# Substitutions in an antibody Fv directed at a Leptonema illini protein

The target was the glyoxalase/bleomycin resistance protein/dioxygenase of Leptonema illini.

Target sequence: MSEKRSFSPYLFFPGNAEEAFLFYKKAFGGEFSSVMRYKDLEGQEFPPDAVEKIMHISLPISEGLELMASDSIESMGPGLVVGNNFAVSIDVQSRKEADRLFEQLSSGGKVHSAMKEEFWGSYFGMLADRFGIQWMISSK

Starting Fv, numbered sequentially along each chain: VH: DVKLQESGGGLVQPGGSLKLSCAASGFDFSKYRMSWVRQTPEKRLEWVAYISNDGNKQYYPDTVKGRFTISRDNAKNTLYLQMNSLKEDTAMYYCARLHITPPPYIALDVWGAGTTVTVSS VL: DIQMTQSPSSLSASLGGKVTITCKASQDVRKILAWYQHKPGKGPRLLIHYAKRLQPGIPSRFSGSGSGRDYSFSISNLEPEDIATYYCLQLFKGYTFGGGTKLEIK

Backbone model:
Amino acid sequence: MSEKRSFSPYLFFPGNAEEAFLFYKKAFGGEFSSVMRYKDLEGQEFPPDAVEKIMHISLPISEGLELMASDSIESMGPGLVVGNNFAVSIDVQSRKEADRLFEQLSSGGKVHSAMKEEFWGSYFGMLADRFGIQWMISSK
Amino acid sequence: DVKLQESGGGLVQPGGSLKLSCAASGFDFSKYRMSWVRQTPEKRLEWVAYISNDGNKQYYPDTVKGRFTISRDNAKNTLYLQMNSLKEDTAMYYCARLHITPPPYIALDVWGAGTTVTVSS
Amino acid sequence: DIQMTQSPSSLSASLGGKVTITCKASQDVRKILAWYQHKPGKGPRLLIHYAKRLQPGIPSRFSGSGSGRDYSFSISNLEPEDIATYYCLQLFKGYTFGGGTKLEIK
Repeated sequence: MSEKRSFSPYLFFPGNAEEAFLFYKKAFGGEFSSVMRYKDLEGQEFPPDAVEKIMHISLPISEGLELMASDSIESMGPGLVVGNNFAVSIDVQSRKEADRLFEQLSSGGKVHSAMKEEFWGSYFGMLADRFGIQWMISSK
Repeated sequence: DVKLQESGGGLVQPGGSLKLSCAASGFDFSKYRMSWVRQTPEKRLEWVAYISNDGNKQYYPDTVKGRFTISRDNAKNTLYLQMNSLKEDTAMYYCARLHITPPPYIALDVWGAGTTVTVSS
Repeated sequence: DIQMTQSPSSLSASLGGKVTITCKASQDVRKILAWYQHKPGKGPRLLIHYAKRLQPGIPSRFSGSGSGRDYSFSISNLEPEDIATYYCLQLFKGYTFGGGTKLEIK
């Protein structure tokens, strides 16, 4: 009767989505389920700054959850603005995995709150990675 | 309001020529790739031409390649289709706007109402 | 070079009912597939793009699904205004329309 709903973060990058997703693949593991560049569409002409860039990339994180992204190409639309009003929240099963993931994602980025026990009972940390994506990582 | 309006259809003899026009309004025409698509008497839709934003690249299917020429005049917000050596080309001809935006959105999102071309002796 | 096989070529269904139309591509089209409604005297109307995403203003009783080579389009709670011919279009490698499905309501 009713359709199942799914929610996936869709990220935008200024031309380096592939570099970012190789970084996420190293952090999360797995394999890309889709990699599509603008040049992969035949019969359309794209500007030189777009042809090699990512039109769509996806990395499965867990069953039914994927990270997805595109490169935002200046010649094809409005410019990309990086905001601070959005973060991707990840719960993992152990403090060891939380520490590992936090260390890998924060490499070259900015730690907003180091992993620690918080007053609400979770082991929690916050960061912006080196591509400007904000993450919250927690465990019990 | 975004609008496309075709004109220039009519009756033409086999081997003859006809030039179609499509007037665009309500959007920045020069930013969009455009196509011509036709509907045959059998109600099949067939793509017949594509042109880039700046008009420098054109693509055609083999069925019309060498006979049809798509062009555009961005100063006049007008798309054209020159059709030569007409044969089994009777159809309703539509102009359509190609929209491409991330995330992976691509579609012919705006169409005109069409203009009829009849090839008959 | 991509062929699109659309089924069925015609359909008859009751008001308030549900219909499903399928398109099969000869190769993977990466969900770059759209669905159109076409009524006589008008240009085709874009309903769905990227296999499942409704255009703004299109009622939620229209839906799409699929991936790879296999795609489906459904209309639930059929209304008289839904009498039309429906087409799929792949835009991944060139442009290929399905053969169309004429929908009649009885």

All structures and effects on binding were computed, not measured, with each outcome reflecting how a structure prediction model judged the interface.

## H:R33→W, H:Y50→N and L:I32→L

In the starting design (H: and L: mark heavy and light chain residues, and target residues have no prefix), H:R33 and H:Y50 both hydrogen-bonded to the E45 backbone while resting on F46 and Q44, respectively. L:I32 lay against M36.

Replacing all three was predicted to be harmful, and the starting design was kept. The variant could not be placed reliably on the target, so the loss of the two bonds to E45 was only a possible explanation.

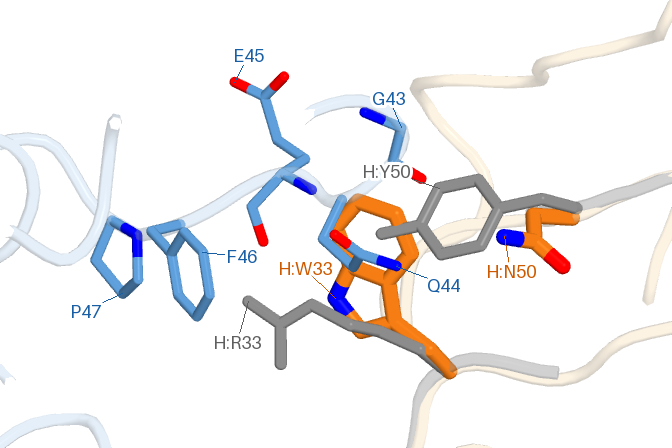
H:R33→W and H:Y50→N laid onto the earlier pose beside target residues G43 to P47, with old side chains gray, new ones orange and the target blue. These views use one predicted model apiece and draw its polar contacts as dashes; only those that persist from model to model count as bonds in the text.

## H:Y50→F and H:P103→G

The first substitution removed the hydroxyl through which H:Y50 bonded to E45. The second removed a CDR-H3 proline that sat against Y10.

This design came out ahead in the prediction and became the best design so far. H:F50 still covered Q44 without the hydrogen bond, and H:G103 only grazed Y10, M55 and H56. The ring at H:50 apparently mattered more than its hydroxyl. Glycine may have let the loop settle differently, but the contacts did not explain the gain.

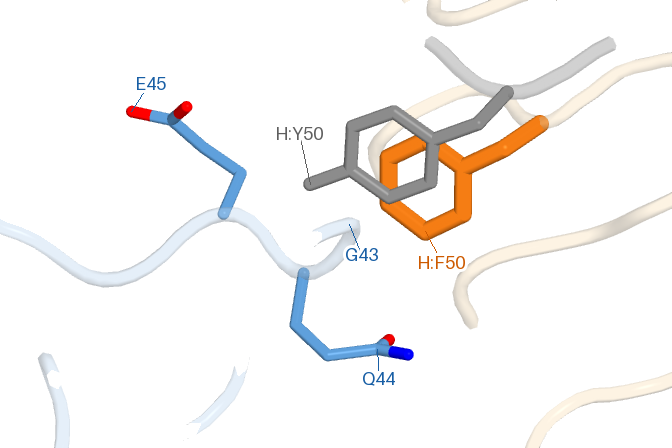
H:Y50→F beside target residues G43, Q44 and E45.

## H:L98→A, H:G103→A and H:P104→V

Within CDR-H3, H:L98 brushed Q44 and H:G103 made only glancing contacts, whereas H:P104 pressed against M36 and H56.

The design fell far behind in the prediction and was discarded. No dependable binding geometry emerged. Glycine permits unusual backbone angles and proline restricts them, so replacing the adjacent pair may have reshaped the loop tip.

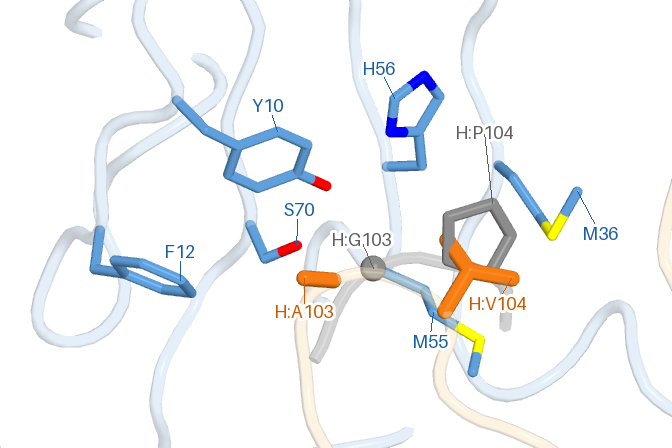
H:G103→A and H:P104→V among target residues Y10, F12, M36, M55, H56 and S70.

## H:P104→E, L:L91→V and L:G94→S

Here H:P104, against M36 and H56, changed along with two CDR-L3 residues. L:L91 lightly touched L41 and Q44, and L:G94 shared a backbone-to-backbone hydrogen bond with E42.

The combination was predicted to be very harmful and was dropped. Its position on the target was uncertain. One plausible cost was placing a charged glutamate where a nonpolar ring had met M36.

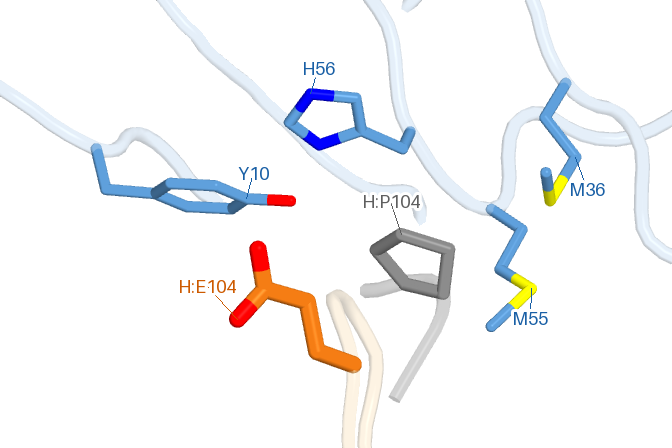
H:P104→E near target residues Y10, M36, M55 and H56.

## H:Y59→V and L:Y95→D

Both tyrosines engaged the same target loop. H:Y59 lay on G43 and hydrogen-bonded to E45, while L:Y95 hydrogen-bonded to Q44.

The prediction put this design behind the best design so far. H:V59 scarcely reached G43, L:D95 held no lasting contact, and the bonds from L:K93 to the D40 backbone and from L:G94 to E42 disappeared. The shorter side chains probably left the loop unsupported, and aspartate may also have been repelled by its acidic residues.

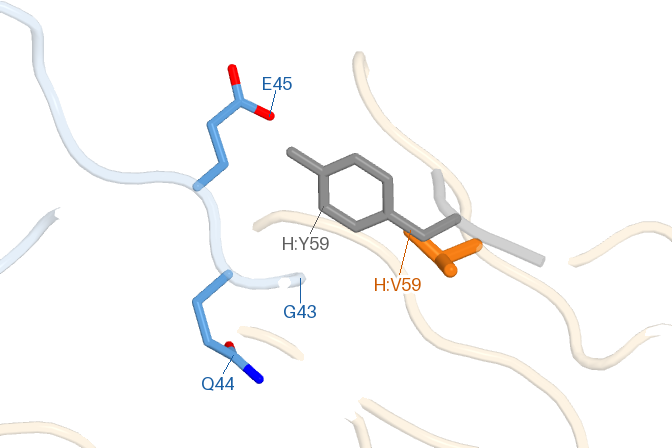
H:Y59→V beside target residues G43, Q44 and E45.

## H:L98→T, L:F92→R and L:Y95→V

L:F92 rested its ring on D40 and paired its backbone with that of E42. L:Y95 bonded to Q44, which H:L98 just reached.

Together these substitutions were predicted to be harmless but no improvement, and they were not retained. H:T98 still skimmed Q44 and L:R92 kept the backbone bond, but the packing on D40, the L:K93 bond to D40 and the L:95 bond to Q44 were lost. Either those contacts were dispensable, or a positive charge near the acidic loop offset their loss.

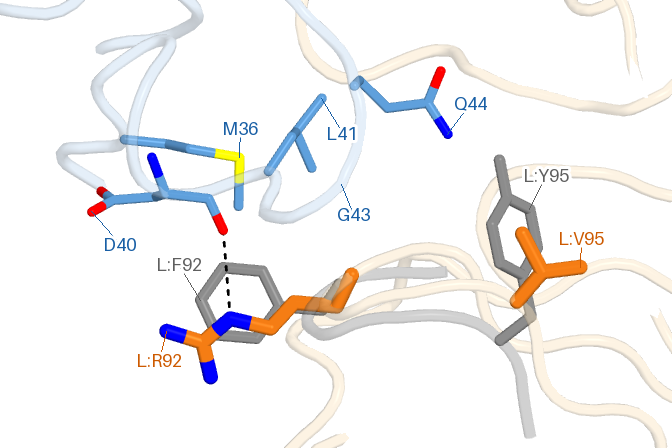
L:F92→R and L:Y95→V with target residues M36, D40, L41, G43 and Q44.

## L:I32→R, L:F92→Y and L:G94→I

L:I32 made a hydrophobic contact with M36. L:F92 lay on D40, and both it and L:G94 held the E42 backbone through their own.

This design came out far behind in the prediction and gave no trustworthy pose. A charged arginine against methionine was one likely liability, and a β-branched isoleucine may have strained the backbone that met E42, but the effects could not be separated.

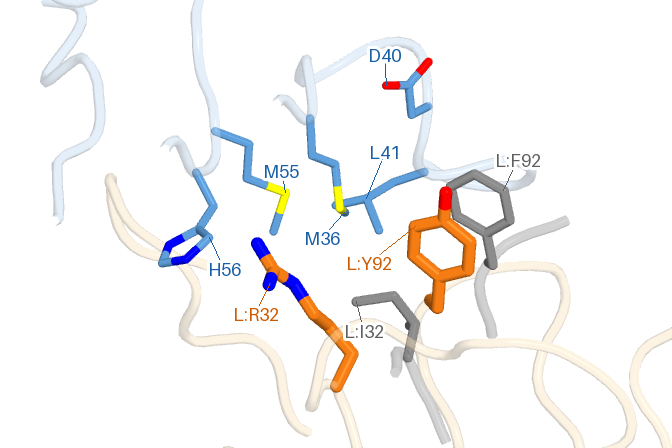
L:F92→Y and L:I32→R with target residues M36, D40, L41, M55 and H56.

## H:R33→L and L:L91→M

In the best design so far, H:R33 hydrogen-bonded to the E45 backbone, and L:L91 had marginal contact with L41 and Q44.

The pair was predicted to be strongly harmful and was rejected. The modelled complex was too uncertain to show new contacts. A leucine side chain cannot donate a hydrogen bond, so the loss of an anchor at H:33 was a reasonable suspect, consistent with the earlier design carrying tryptophan there.

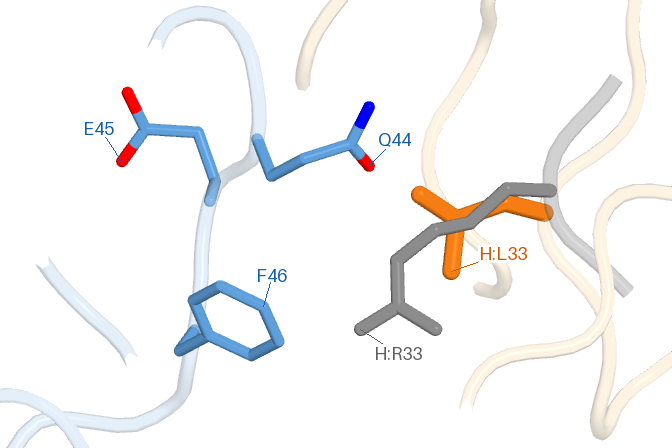
H:R33→L beside target residues Q44, E45 and F46.

## H:Y59→H, H:I106→V and L:F92→L

Each substitution made a side chain smaller. H:Y59 had touched G43 and bonded to E45, H:I106 had lain against L41 and Q44, and L:F92 had covered D40 while bonding to the E42 backbone.

The set was predicted to be helpful and was carried forward. H:H59 kept the tyrosine's contacts and also packed against E45, H:V106 retained L41, and L:L92 retained the bond to E42. Although L:92 and L:K93 let go of D40, H:R33 gained a bond to the Q44 backbone and packing against Q44 and F46. The reduced bulk may have let the target loop seat closer to this arginine.

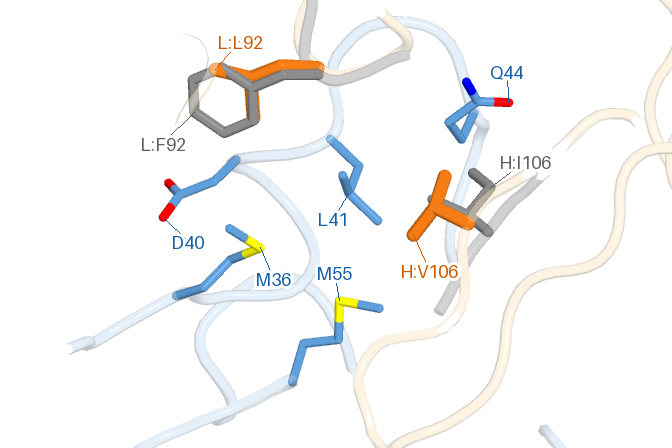
L:F92→L and H:I106→V with target residues M36, D40, L41, Q44 and M55.

## H:P104→G and L:K93→R

H:P104 now sat against M55 and H56, and L:K93 lay along E42 and formed a salt bridge with it.

The design came out behind in the prediction and was set aside. L:R93 reproduced the lysine's interactions, whereas H:G104 kept only a faint contact with M55. The lost packing and rigidity of proline therefore seemed the likelier cause.

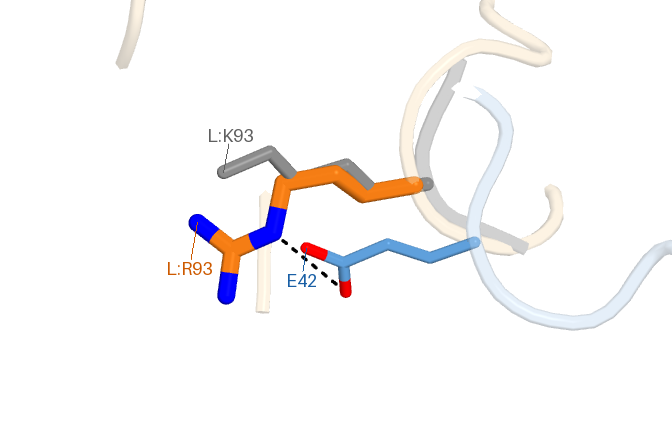
L:K93→R beside target residue E42.

## L:G94→L and L:Y95→R

By this stage L:G94 only brushed E42, while L:Y95 still hydrogen-bonded to Q44.

This design moved ahead in the prediction and became the best design so far. The L:L94 backbone bonded to the E42 backbone and to Q44, and L:R95 bonded to Q44 and the G43 backbone. The L:L91 backbone also gained a bond to Q44, although H:I100 lost its packing on L41. Arginine plausibly suited the acidic loop by offering positive charge and several donors, while leucine may have steadied CDR-L3 in a shape fit for bonding.

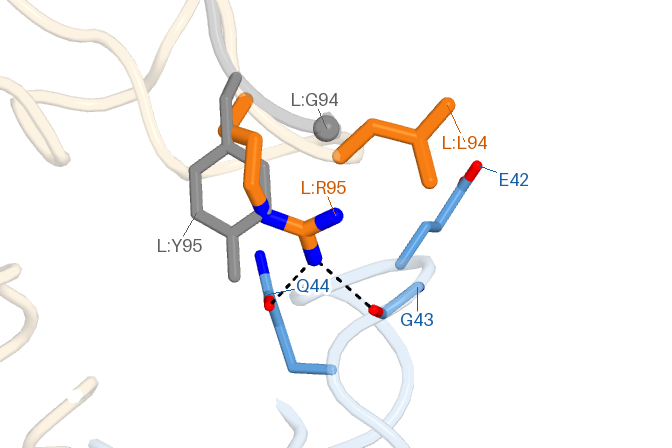
L:G94→L and L:Y95→R beside target residues E42, G43 and Q44.

## H:R33→P and H:H59→Y

H:R33 bonded to the backbones of Q44 and E45 and lay against Q44 and F46. H:H59 touched G43 and E45 and bonded to the latter.

These substitutions were predicted to be harmful, and neither was kept. H:P33 made no stable contact, and H:Y59 kept G43 and the E45 bond but not the E45 packing. H:I100 regained L41, but H:F50 lost E45, and L:L91 and L:L94 lost their bonds to Q44. Removing the arginine probably loosened the hold of both chains on the loop.

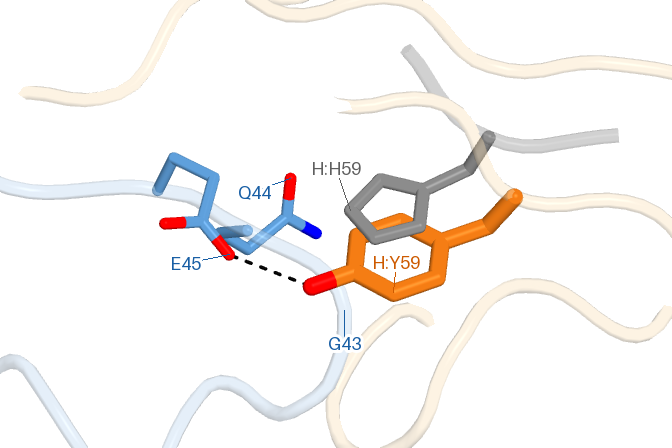
H:H59→Y beside target residues G43, Q44 and E45.

## L:I32→F and L:L94→F

L:I32 nestled against M36 and L41, and L:L94 bonded through its backbone to E42 and Q44.

With phenylalanine at both positions, the design trailed the best design so far in the prediction. Both residues kept their contacts, L:F32 adding M55 and L:F94 adding G43, while H:V106 lost L41. The contacts did not clearly account for the result, though the larger rings may have crowded the interface.

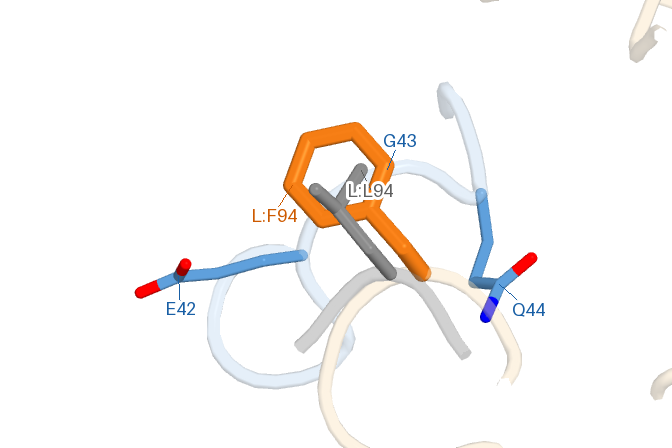
L:L94→F beside target residues E42, G43 and Q44.

## H:I100→L, H:P102→V and L:R95→E

H:I100 rested on Q44 and F46, H:P102 fitted against Y10, F12 and S70, and L:R95 bonded to G43 and Q44.

The prediction placed this design far behind, and it was discarded. H:L100 exchanged Q44 for L41, H:V102 kept only F12, and L:E95 had no persistent contact. H:L98 gained packing on Q44, but H:R33 lost E45 and F46, and H:F50 lost E45. Charge repulsion at L:95, as suspected for aspartate, may have compounded a poorer fit of CDR-H3.

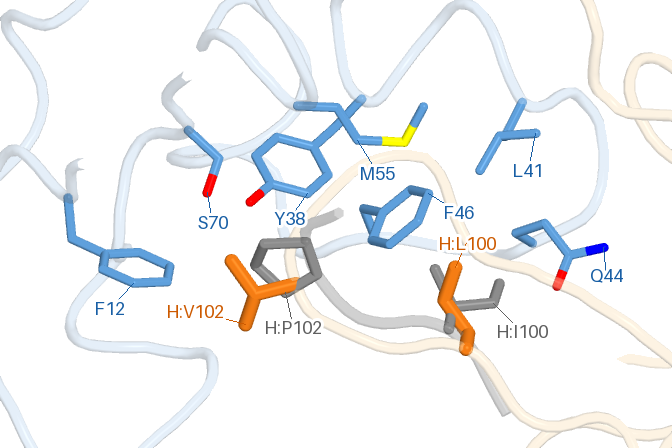
H:P102→V and H:I100→L among target residues F12, Y38, L41, Q44, F46, M55 and S70.

## H:R33→P, H:F50→Y and H:L98→V

H:R33 held the stretch from Q44 to F46, H:F50 covered Q44 and E45, and H:L98 grazed Q44.

The combination was predicted to be harmful and was not adopted. H:Y50 restored the bond to the E45 backbone and H:V98 remained peripheral, but H:P33 again failed to engage the target. L:L91 and L:L94 lost their bonds to Q44, and L:R95 its bond to G43. Both designs with H:P33 thus lost the same light chain bonds to Q44, suggesting that the arginine helped to position that residue.

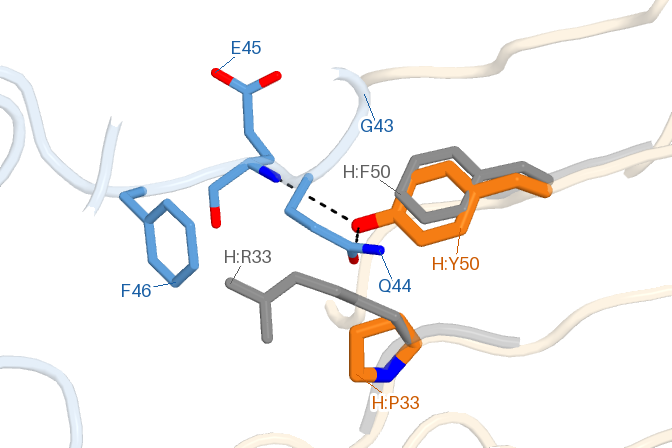
H:F50→Y and H:R33→P beside target residues G43, Q44, E45 and F46.

## The retained substitutions

The best design overall carried H:Y50→F, H:Y59→H, H:P103→G, H:I106→V, L:F92→L, L:G94→L and L:Y95→R. It came out far ahead of the starting design in the prediction, with a confidently modelled interface.

Final sequence: VH: DVKLQESGGGLVQPGGSLKLSCAASGFDFSKYRMSWVRQTPEKRLEWVAFISNDGNKQHYPDTVKGRFTISRDNAKNTLYLQMNSLKEDTAMYYCARLHITPGPYVALDVWGAGTTVTVSS VL: DIQMTQSPSSLSASLGGKVTITCKASQDVRKILAWYQHKPGKGPRLLIHYAKRLQPGIPSRFSGSGSGRDYSFSISNLEPEDIATYYCLQLLKLRTFGGGTKLEIK

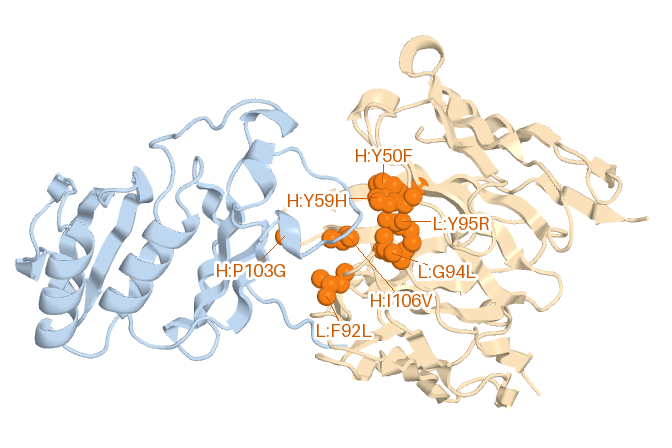
The whole final complex, with the target pale blue, the binder pale orange and side chains that differ from the start as orange spheres.

No substitution was tested alone, so the preferences of individual positions remained inferences. Above all, the predictions favored a network of hydrogen bonds to the acidic target loop from L41 to F46. This called for arginine at H:33 and L:95, a positive side chain at L:93 facing E42, phenylalanine at H:50 and histidine at H:59. L:91, L:92 and L:94 bonded through their backbones, and leucine suited all three.

Around this network, the predictions favored compact nonpolar side chains: L:I32 on M36 and L41, H:V106 on L41, and H:I100 on Q44 and F46. The target's strands were best met by the CDR-H3 tip of H:P102, H:G103 and H:P104, whose glycine backbone bonded to Y10 in the final model. The predictions disfavored designs that replaced H:R33, H:P104 or L:I32, placed an acidic residue at L:95, or added aromatic bulk at L:32 and L:94 together, even though those rings reached more of the target.